# Editing a minibinder against a Caldivirga protein

The starting design is a helical minibinder of 91 residues, resting its first, third and fourth helices against a mostly helical patch of its target, the MJ1316 RNA cyclic group end recognition domain-containing protein from Caldivirga.

Target sequence: MFFKFMRILRVVGRNRLRDIFNRIIWTNVRNEYEVVILSRGEPGDVKVLPLEGLVKASKDGIVIGINGVESFIPYHRILLVRRSNGAVVYRKGMKFNS

Starting binder: PSLMDIAWKLLVEAMAEHLGKSPAEVEAELRRIALQPGGKDKAMKVVMKIFKEMVKLHESFFSEDEINSAYTSTFDIVEFWLKKVEREAAQ

Here is the predicted structure of the unmutated complex.
Amino acid sequence: MFFKFMRILRVVGRNRLRDIFNRIIWTNVRNEYEVVILSRGEPGDVKVLPLEGLVKASKDGIVIGINGVESFIPYHRILLVRRSNGAVVYRKGMKFNS
Amino acid sequence: PSLMDIAWKLLVEAMAEHLGKSPAEVEAELRRIALQPGGKDKAMKVVMKIFKEMVKLHESFFSEDEINSAYTSTFDIVEFWLKKVEREAAQ
Repeated sequence: MFFKFMRILRVVGRNRLRDIFNRIIWTNVRNEYEVVILSRGEPGDVKVLPLEGLVKASKDGIVIGINGVESFIPYHRILLVRRSNGAVVYRKGMKFNS
Repeated sequence: PSLMDIAWKLLVEAMAEHLGKSPAEVEAELRRIALQPGGKDKAMKVVMKIFKEMVKLHESFFSEDEINSAYTSTFDIVEFWLKKVEREAAQ
């Protein structure tokens, strides 16, 4: 039955960031990842956020708790998703396989 | 039935096979959980934990992108069903 279920889900890659965040949420590995976002006024106009507070990956962005305050971060502000050891899993503007 | 209804049925059948239960037992238990106070979040967590177990057993047959996309699709399918349960309970 599992292969039949996976076959009916044959729409892949519509929202790569949402897919990556959902995998992180539901495999309980939030503490292993961080996200780099556009943030005016920060050094280099970026800010690094640990994903420990990641709550949800919605259609248009993520909801993340930071110091007890939930914030919404639209996907277009996300430049990079990486493991805490530095390994990159997403970079904005990178072309997917053809 | 909608494509989401078909997808839900297949998910329940896959979970039932994995758990050694009937599809009716699995769906009835999830409905019972979902109708408790705060039960929608709990039912989602139960399904996603079982889904993670099924993925772990079969992951060598799928690409990383397929697995990641399946987590999103499974969440959306469960959310669709939970909204349906909520509407039925309000009638």

The binder's helices 1 and 3, along with loop residue F62, gather around the target's greasy N-terminal stretch: M1, F2, F3, F5, M6 and I8. Helix 4 touches that stretch too, and meets the target's polar R18, D19, N22 and R23. Binder residues M44, M48, Y71 and F75 surround target W26.

Every structure and outcome here is a prediction, with no measurement behind it. Each step edits the binder and is compared with the reference, the best design so far.

## L10->P

Does L10->P give better predicted affinity than the starting design has? Yes, and it becomes the reference. In helix 1, leucine lies against target K4, F5 and I8, while proline keeps only F5 and I8. Proline usually strains a helix, and the contacts don't explain the gain.

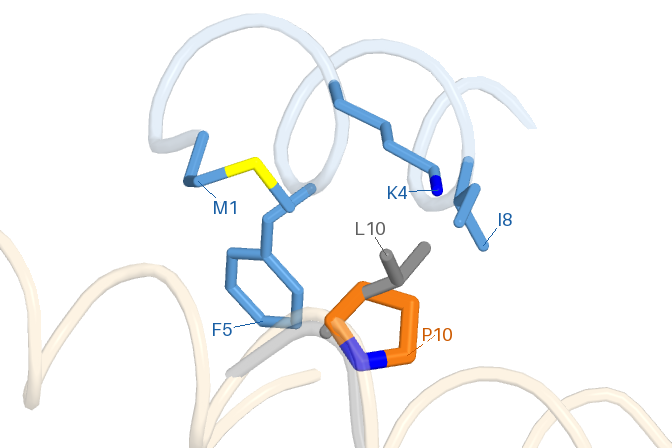
L10->P beside target M1, K4, F5 and I8, with the old side chain gray, the new one orange and target residues blue. Throughout, dashed lines are the polar contacts of just the one model drawn; the description keeps to bonds found in a majority of the models.

## M54->V

How would M54->V change modelled engagement with the target? It leaves it about unchanged, so the reference stays. Both side chains reach target F2 from helix 3, suggesting a short hydrophobic group suffices. Binder F51 loses touch with target M6 at no evident cost.

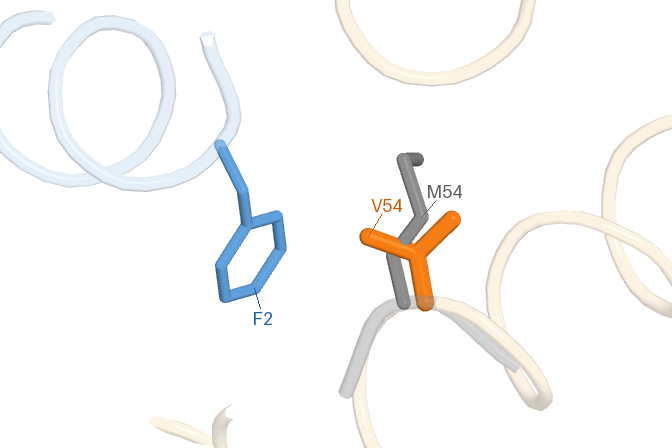
M54->V beside target F2.

## E17->Q/I77->W

Is E17->Q/I77->W predicted to make a stronger binder or a weaker one? A weaker one. Glutamine keeps the hydrogen bond to target M1's backbone but loses the packing there. Tryptophan gives up isoleucine's contact with target F5 and only grazes L9. Either loss could matter.

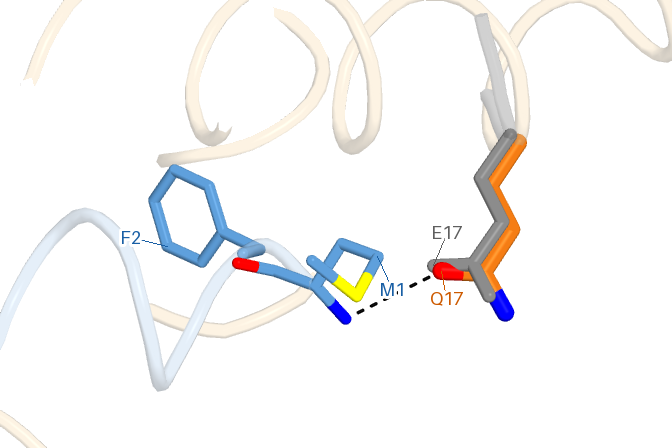
E17->Q near target M1 and F2.

## I67->L

Does I67->L improve computed affinity? No, it is far poorer. Both isomers rest against target R23 from helix 4, so the contacts offer no explanation. Perhaps isoleucine's branching suits the space better.

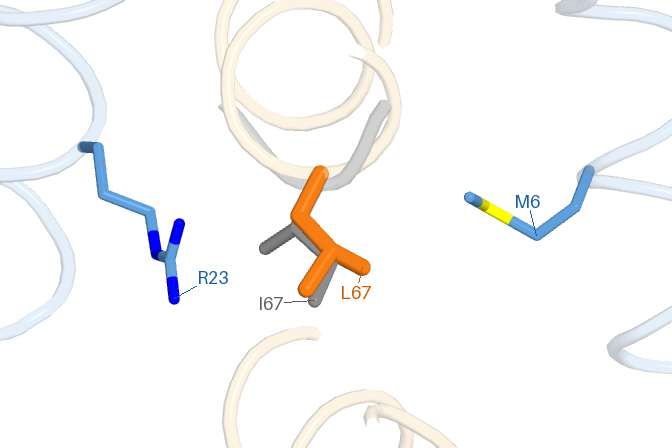
I67->L with target M6 and R23.

## M44->W

What does M44->W do to predicted engagement? It weakens it greatly. Methionine lies against target W26, whereas the variant has no dependable bound structure. A rigid indole may not fit where a flexible chain does.

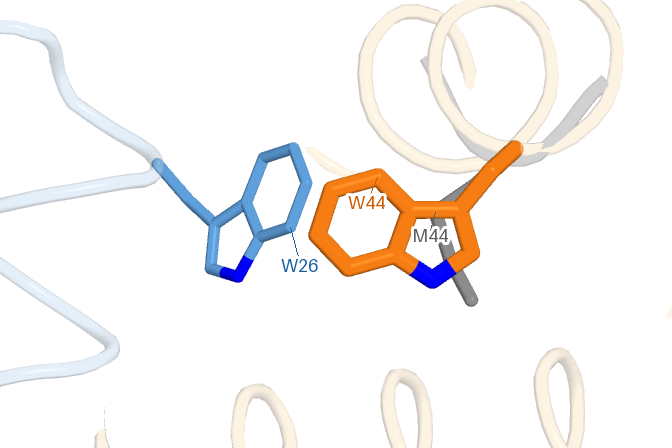
M44->W next to target W26.

## L3->G/H58->Y/S69->D/S73->Y

Should we expect a stronger or weaker binder from L3->G/H58->Y/S69->D/S73->Y? A much weaker one. In the reference, L3 touches target I8, H58 target F2 and F3, S69 target R14, and S73 target L9. The variant cannot be placed reliably. Crowding by tyrosine at 73 is one possible cause among several.

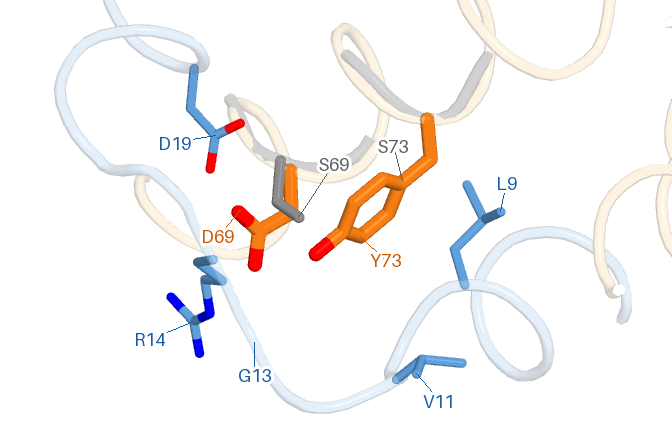
S73->Y and S69->D overlaid on the reference pose, near target L9, V11, R14 and D19.

## A14->G/M54->I/F62->I/I77->V

Does A14->G/M54->I/F62->I/I77->V raise predicted affinity? No, it falls sharply. Position 54 still meets target F2, but glycine lets go of target M1, I62 loses target F3 and M6, and V77 leaves target F5, just brushing L9. Binder E17 also loses its hydrogen bond. Together, the smaller side chains probably leave the interface underfilled.

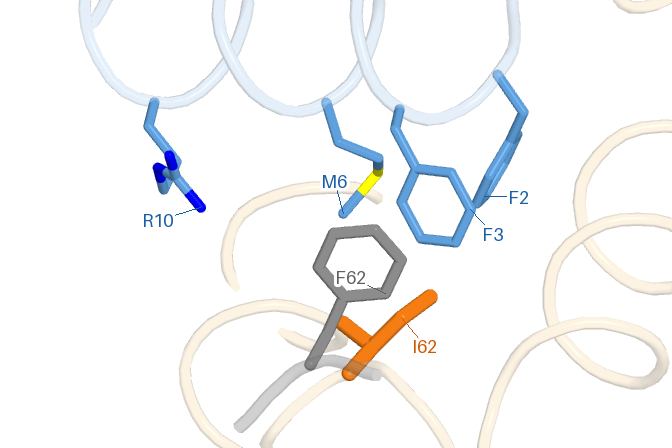
F62->I among target F2, F3, M6 and R10.

## A7->L/E17->Y/F62->W/F75->L

How does modelled engagement respond to A7->L/E17->Y/F62->W/F75->L? It becomes far weaker. L7 settles against target I8 and L9, where alanine made little contact, and L75 keeps target W26. However, Y17 loses the hydrogen bond to target M1, and W62 loses target F2. Those losses may outweigh the new packing.

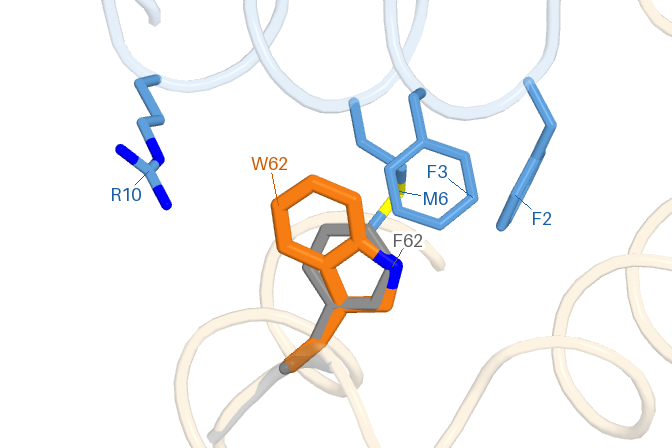
F62->W with target F2, F3, M6 and R10.

## A14->M

Is the A14->M variant a stronger or weaker binder in the prediction? A weaker one. Alanine touches only target M1, while methionine also reaches F2 and F5. Meanwhile binder P10 loses target F5, so the longer chain may be displacing a neighbor. More contact need not mean a better fit.

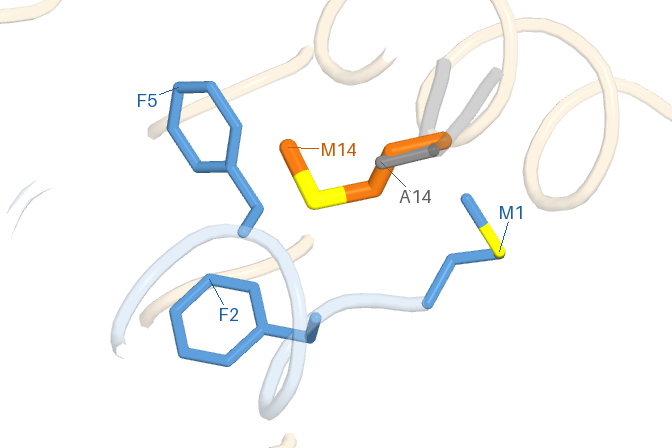
A14->M facing target M1, F2 and F5.

## M54->L/A70->L

Does M54->L/A70->L beat the reference's computed affinity? No, it is far poorer. The positions keep their respective target partners, F2 and M6, and binder I77 gains target L9. Leucine may be too large for position 70, though the contacts don't show this and the edit isn't tested alone.

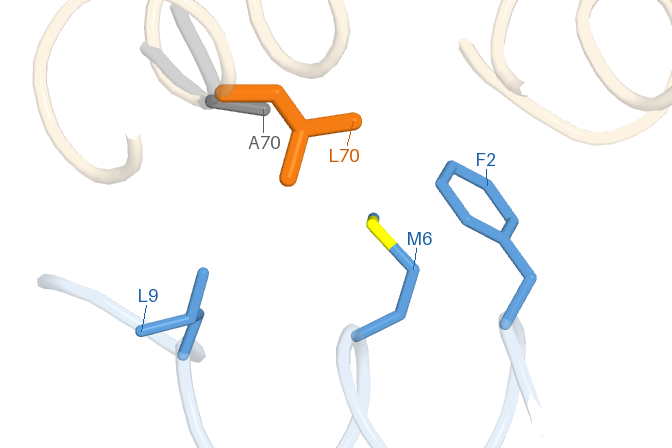
A70->L near target F2, M6 and L9.

## A7->M/E13->M/H58->Y/S73->I

How would A7->M/E13->M/H58->Y/S73->I affect predicted engagement? It weakens it. M7 now rests on target I8 and L9, I73 adds target V12, and positions 13 and 58 keep their partners. Binder P10 again loses target F5, hinting that added bulk shifts the fit, but no single edit can be blamed.

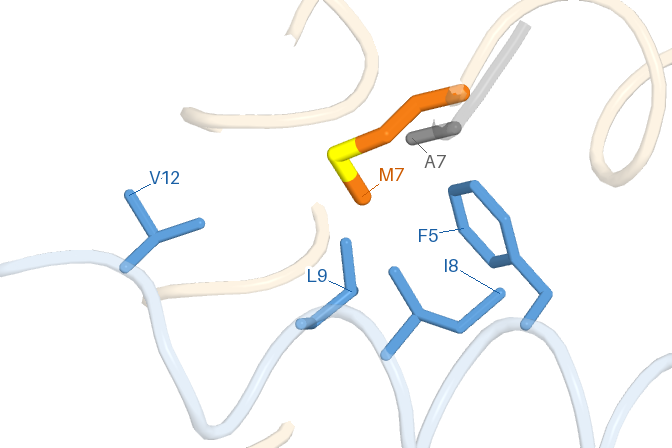
A7->M alongside target F5, I8, L9 and V12.

## L3->M/P10->L/S73->M/F75->E

Is L3->M/P10->L/S73->M/F75->E expected to bind more strongly or more weakly? Much more weakly. The original residues cover target F5, I8, L9 and W26, and no trustworthy pose emerges without them. Undoing the helpful proline and putting a charge beside target W26 are both plausible costs.

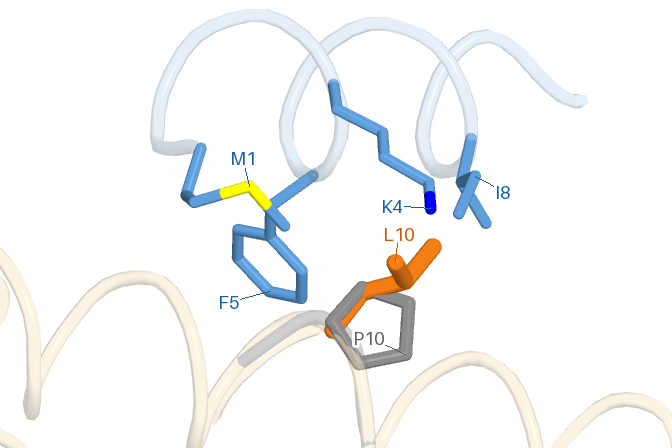
P10->L overlaid on the reference pose, with target M1, K4, F5 and I8.

## I77->P

Does I77->P bring better modelled affinity? No, far poorer. Isoleucine sits against target F5, while the variant's placement is uncertain. Proline lacks the backbone NH that helices use for hydrogen bonding and may distort helix 4, even though it helps at position 10.

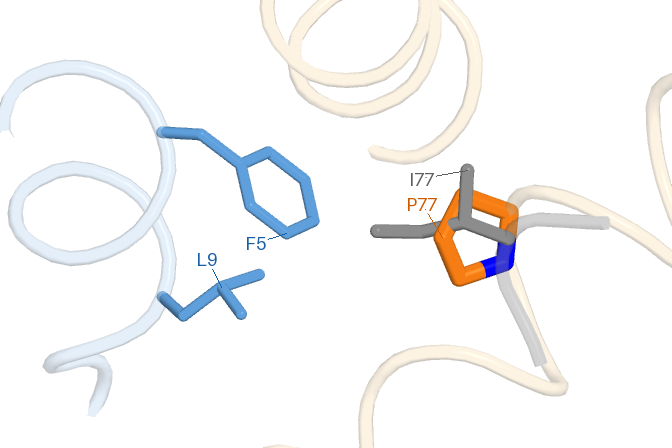
I77->P superimposed on the reference pose, near target F5 and L9.

## L3->F/M54->V/S73->A/F75->Y

How would L3->F/M54->V/S73->A/F75->Y change predicted engagement? It strengthens it, and all four edits join P10 in the new reference. Where leucine touches only target I8, phenylalanine also covers V11 and V12. Positions 54, 73 and 75 keep target F2, L9 and W26, respectively. The ring's wider hydrophobic reach is an appealing explanation, but no variant isolates it.

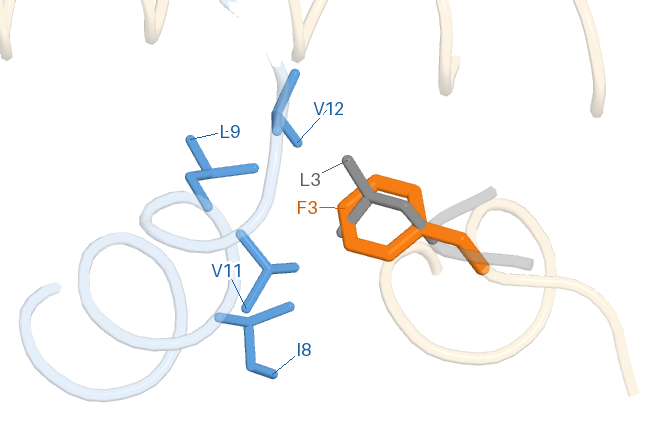
L3->F beside target I8, L9, V11 and V12.

## M48->R/D76->N

Does M48->R/D76->N make a stronger or weaker predicted binder? A far weaker one. In the reference, M48 leans on target W26 and D76 forms a salt bridge with target R18. The variant has no convincing pose, possibly because it adds charge to a hydrophobic cluster while removing half of an ion pair.

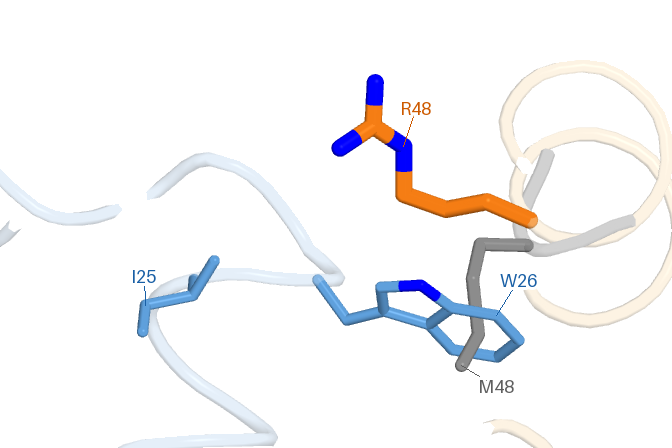
M48->R near target I25 and W26.

## F62->Y

Does F62->Y improve computed affinity? No, it is about equal, and the reference keeps phenylalanine. Both rings contact target F2, F3 and M6, so the added hydroxyl seems tolerated without contributing much.

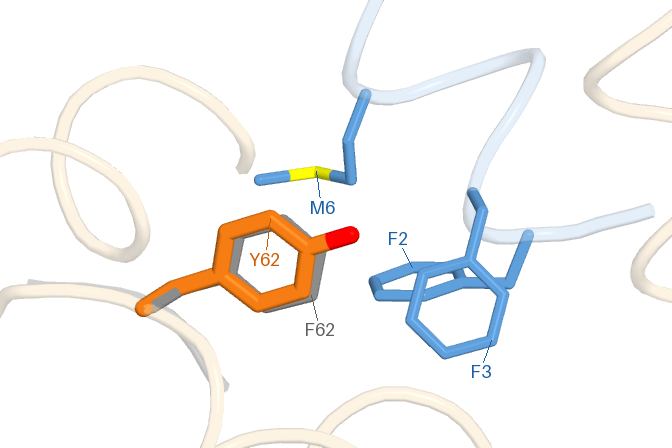
F62->Y among target F2, F3 and M6.

## H58->L

What happens to modelled engagement with H58->L? It weakens. Leucine touches target F2 and F3 just as histidine does, and binder E66 even gains a salt bridge to target R10. The contacts leave the decline unexplained, though a flat ring may suit those aromatic neighbors better.

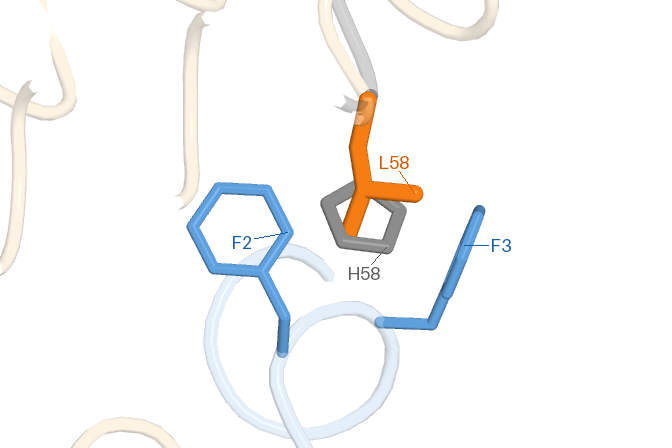
H58->L beside target F2 and F3.

## K52->R/F62->V/E64->H/E79->T

Is K52->R/F62->V/E64->H/E79->T predicted to be a stronger or weaker binder? A much weaker one. In the reference, K52 meets target T27, F62 covers target F2, F3 and M6, E64 pairs with target R23, and E79 skims target K56. The variant cannot be positioned with confidence, and removing the ring and the salt-bridging acid are likely suspects.

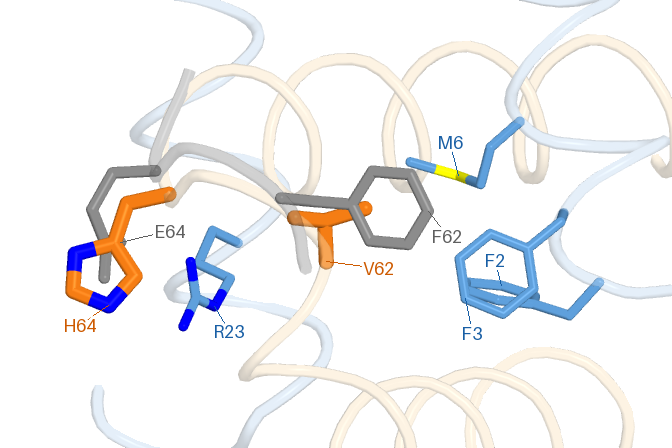
F62->V and E64->H overlaid on the reference pose, with target F2, F3, M6 and R23.

## E13->V/A70->G

Does E13->V/A70->G give better predicted affinity? Yes, and both edits are kept. Valine retains target M1, offering it a nonpolar neighbor, while glycine leaves target M6 and only grazes L9. Elsewhere, binder P10 gains target M1, F51 regains target M6, and D65 forms a salt bridge with target R16. The smaller residues may let the partners settle together, though their separate roles are unknown.

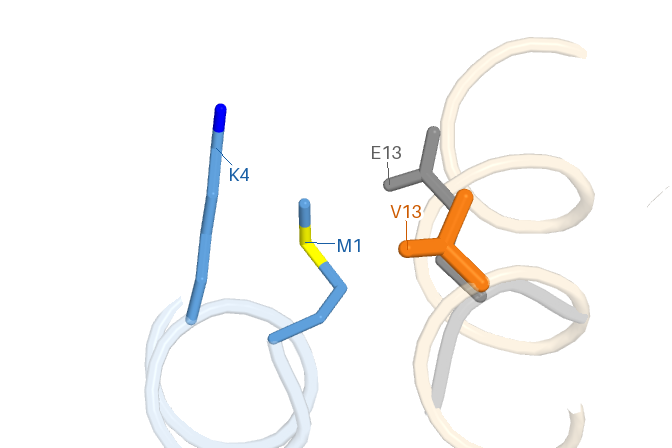
E13->V near target M1 and K4.

## The design with L3->F/L10->P/E13->V/M54->V/A70->G/S73->A/F75->Y

This combination is the best overall, predicted to bind far better than the start and with a confidently modelled interface.

Final binder: PSFMDIAWKPLVVAMAEHLGKSPAEVEAELRRIALQPGGKDKAMKVVMKIFKEVVKLHESFFSEDEINSGYTATYDIVEFWLKKVEREAAQ

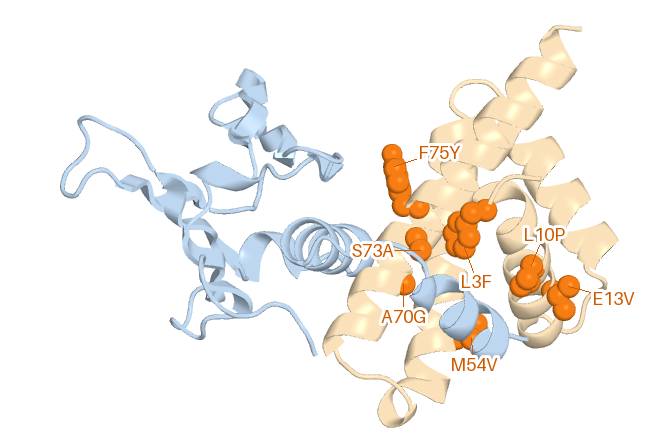
The final complex, with the target pale blue, the binder pale orange and side chains that differ from the start as orange spheres.

## What this target wants

The predictions favor closely fitted hydrophobic cover for the target's N-terminal helix. The binder supplies it with rings at 3, 51, 58 and 61, phenylalanine or tyrosine at 62, proline at 10 and isoleucine at 77. Valine is enough at 54. Small residues are favored at 14, 70 and 73, although the evidence for 70 and 73, like that for phenylalanine at 3 and valine at 13, comes from combined edits.

Around target W26, the favored design has flexible methionines at 44 and 48 and aromatics at 71 and 75. Its acids at 64, 65, 66 and 76 pair with target R23, R16, R10 and R18, respectively, while binder E17, N68 and T72 supply hydrogen bonds.

The predictions argue against tryptophan at 44, methionine at 14, proline at 77, and leucine at 58 or 67. Less directly, they also discourage new charges beside target W26, shrinking position 62, and removing the acids that meet the target's arginines.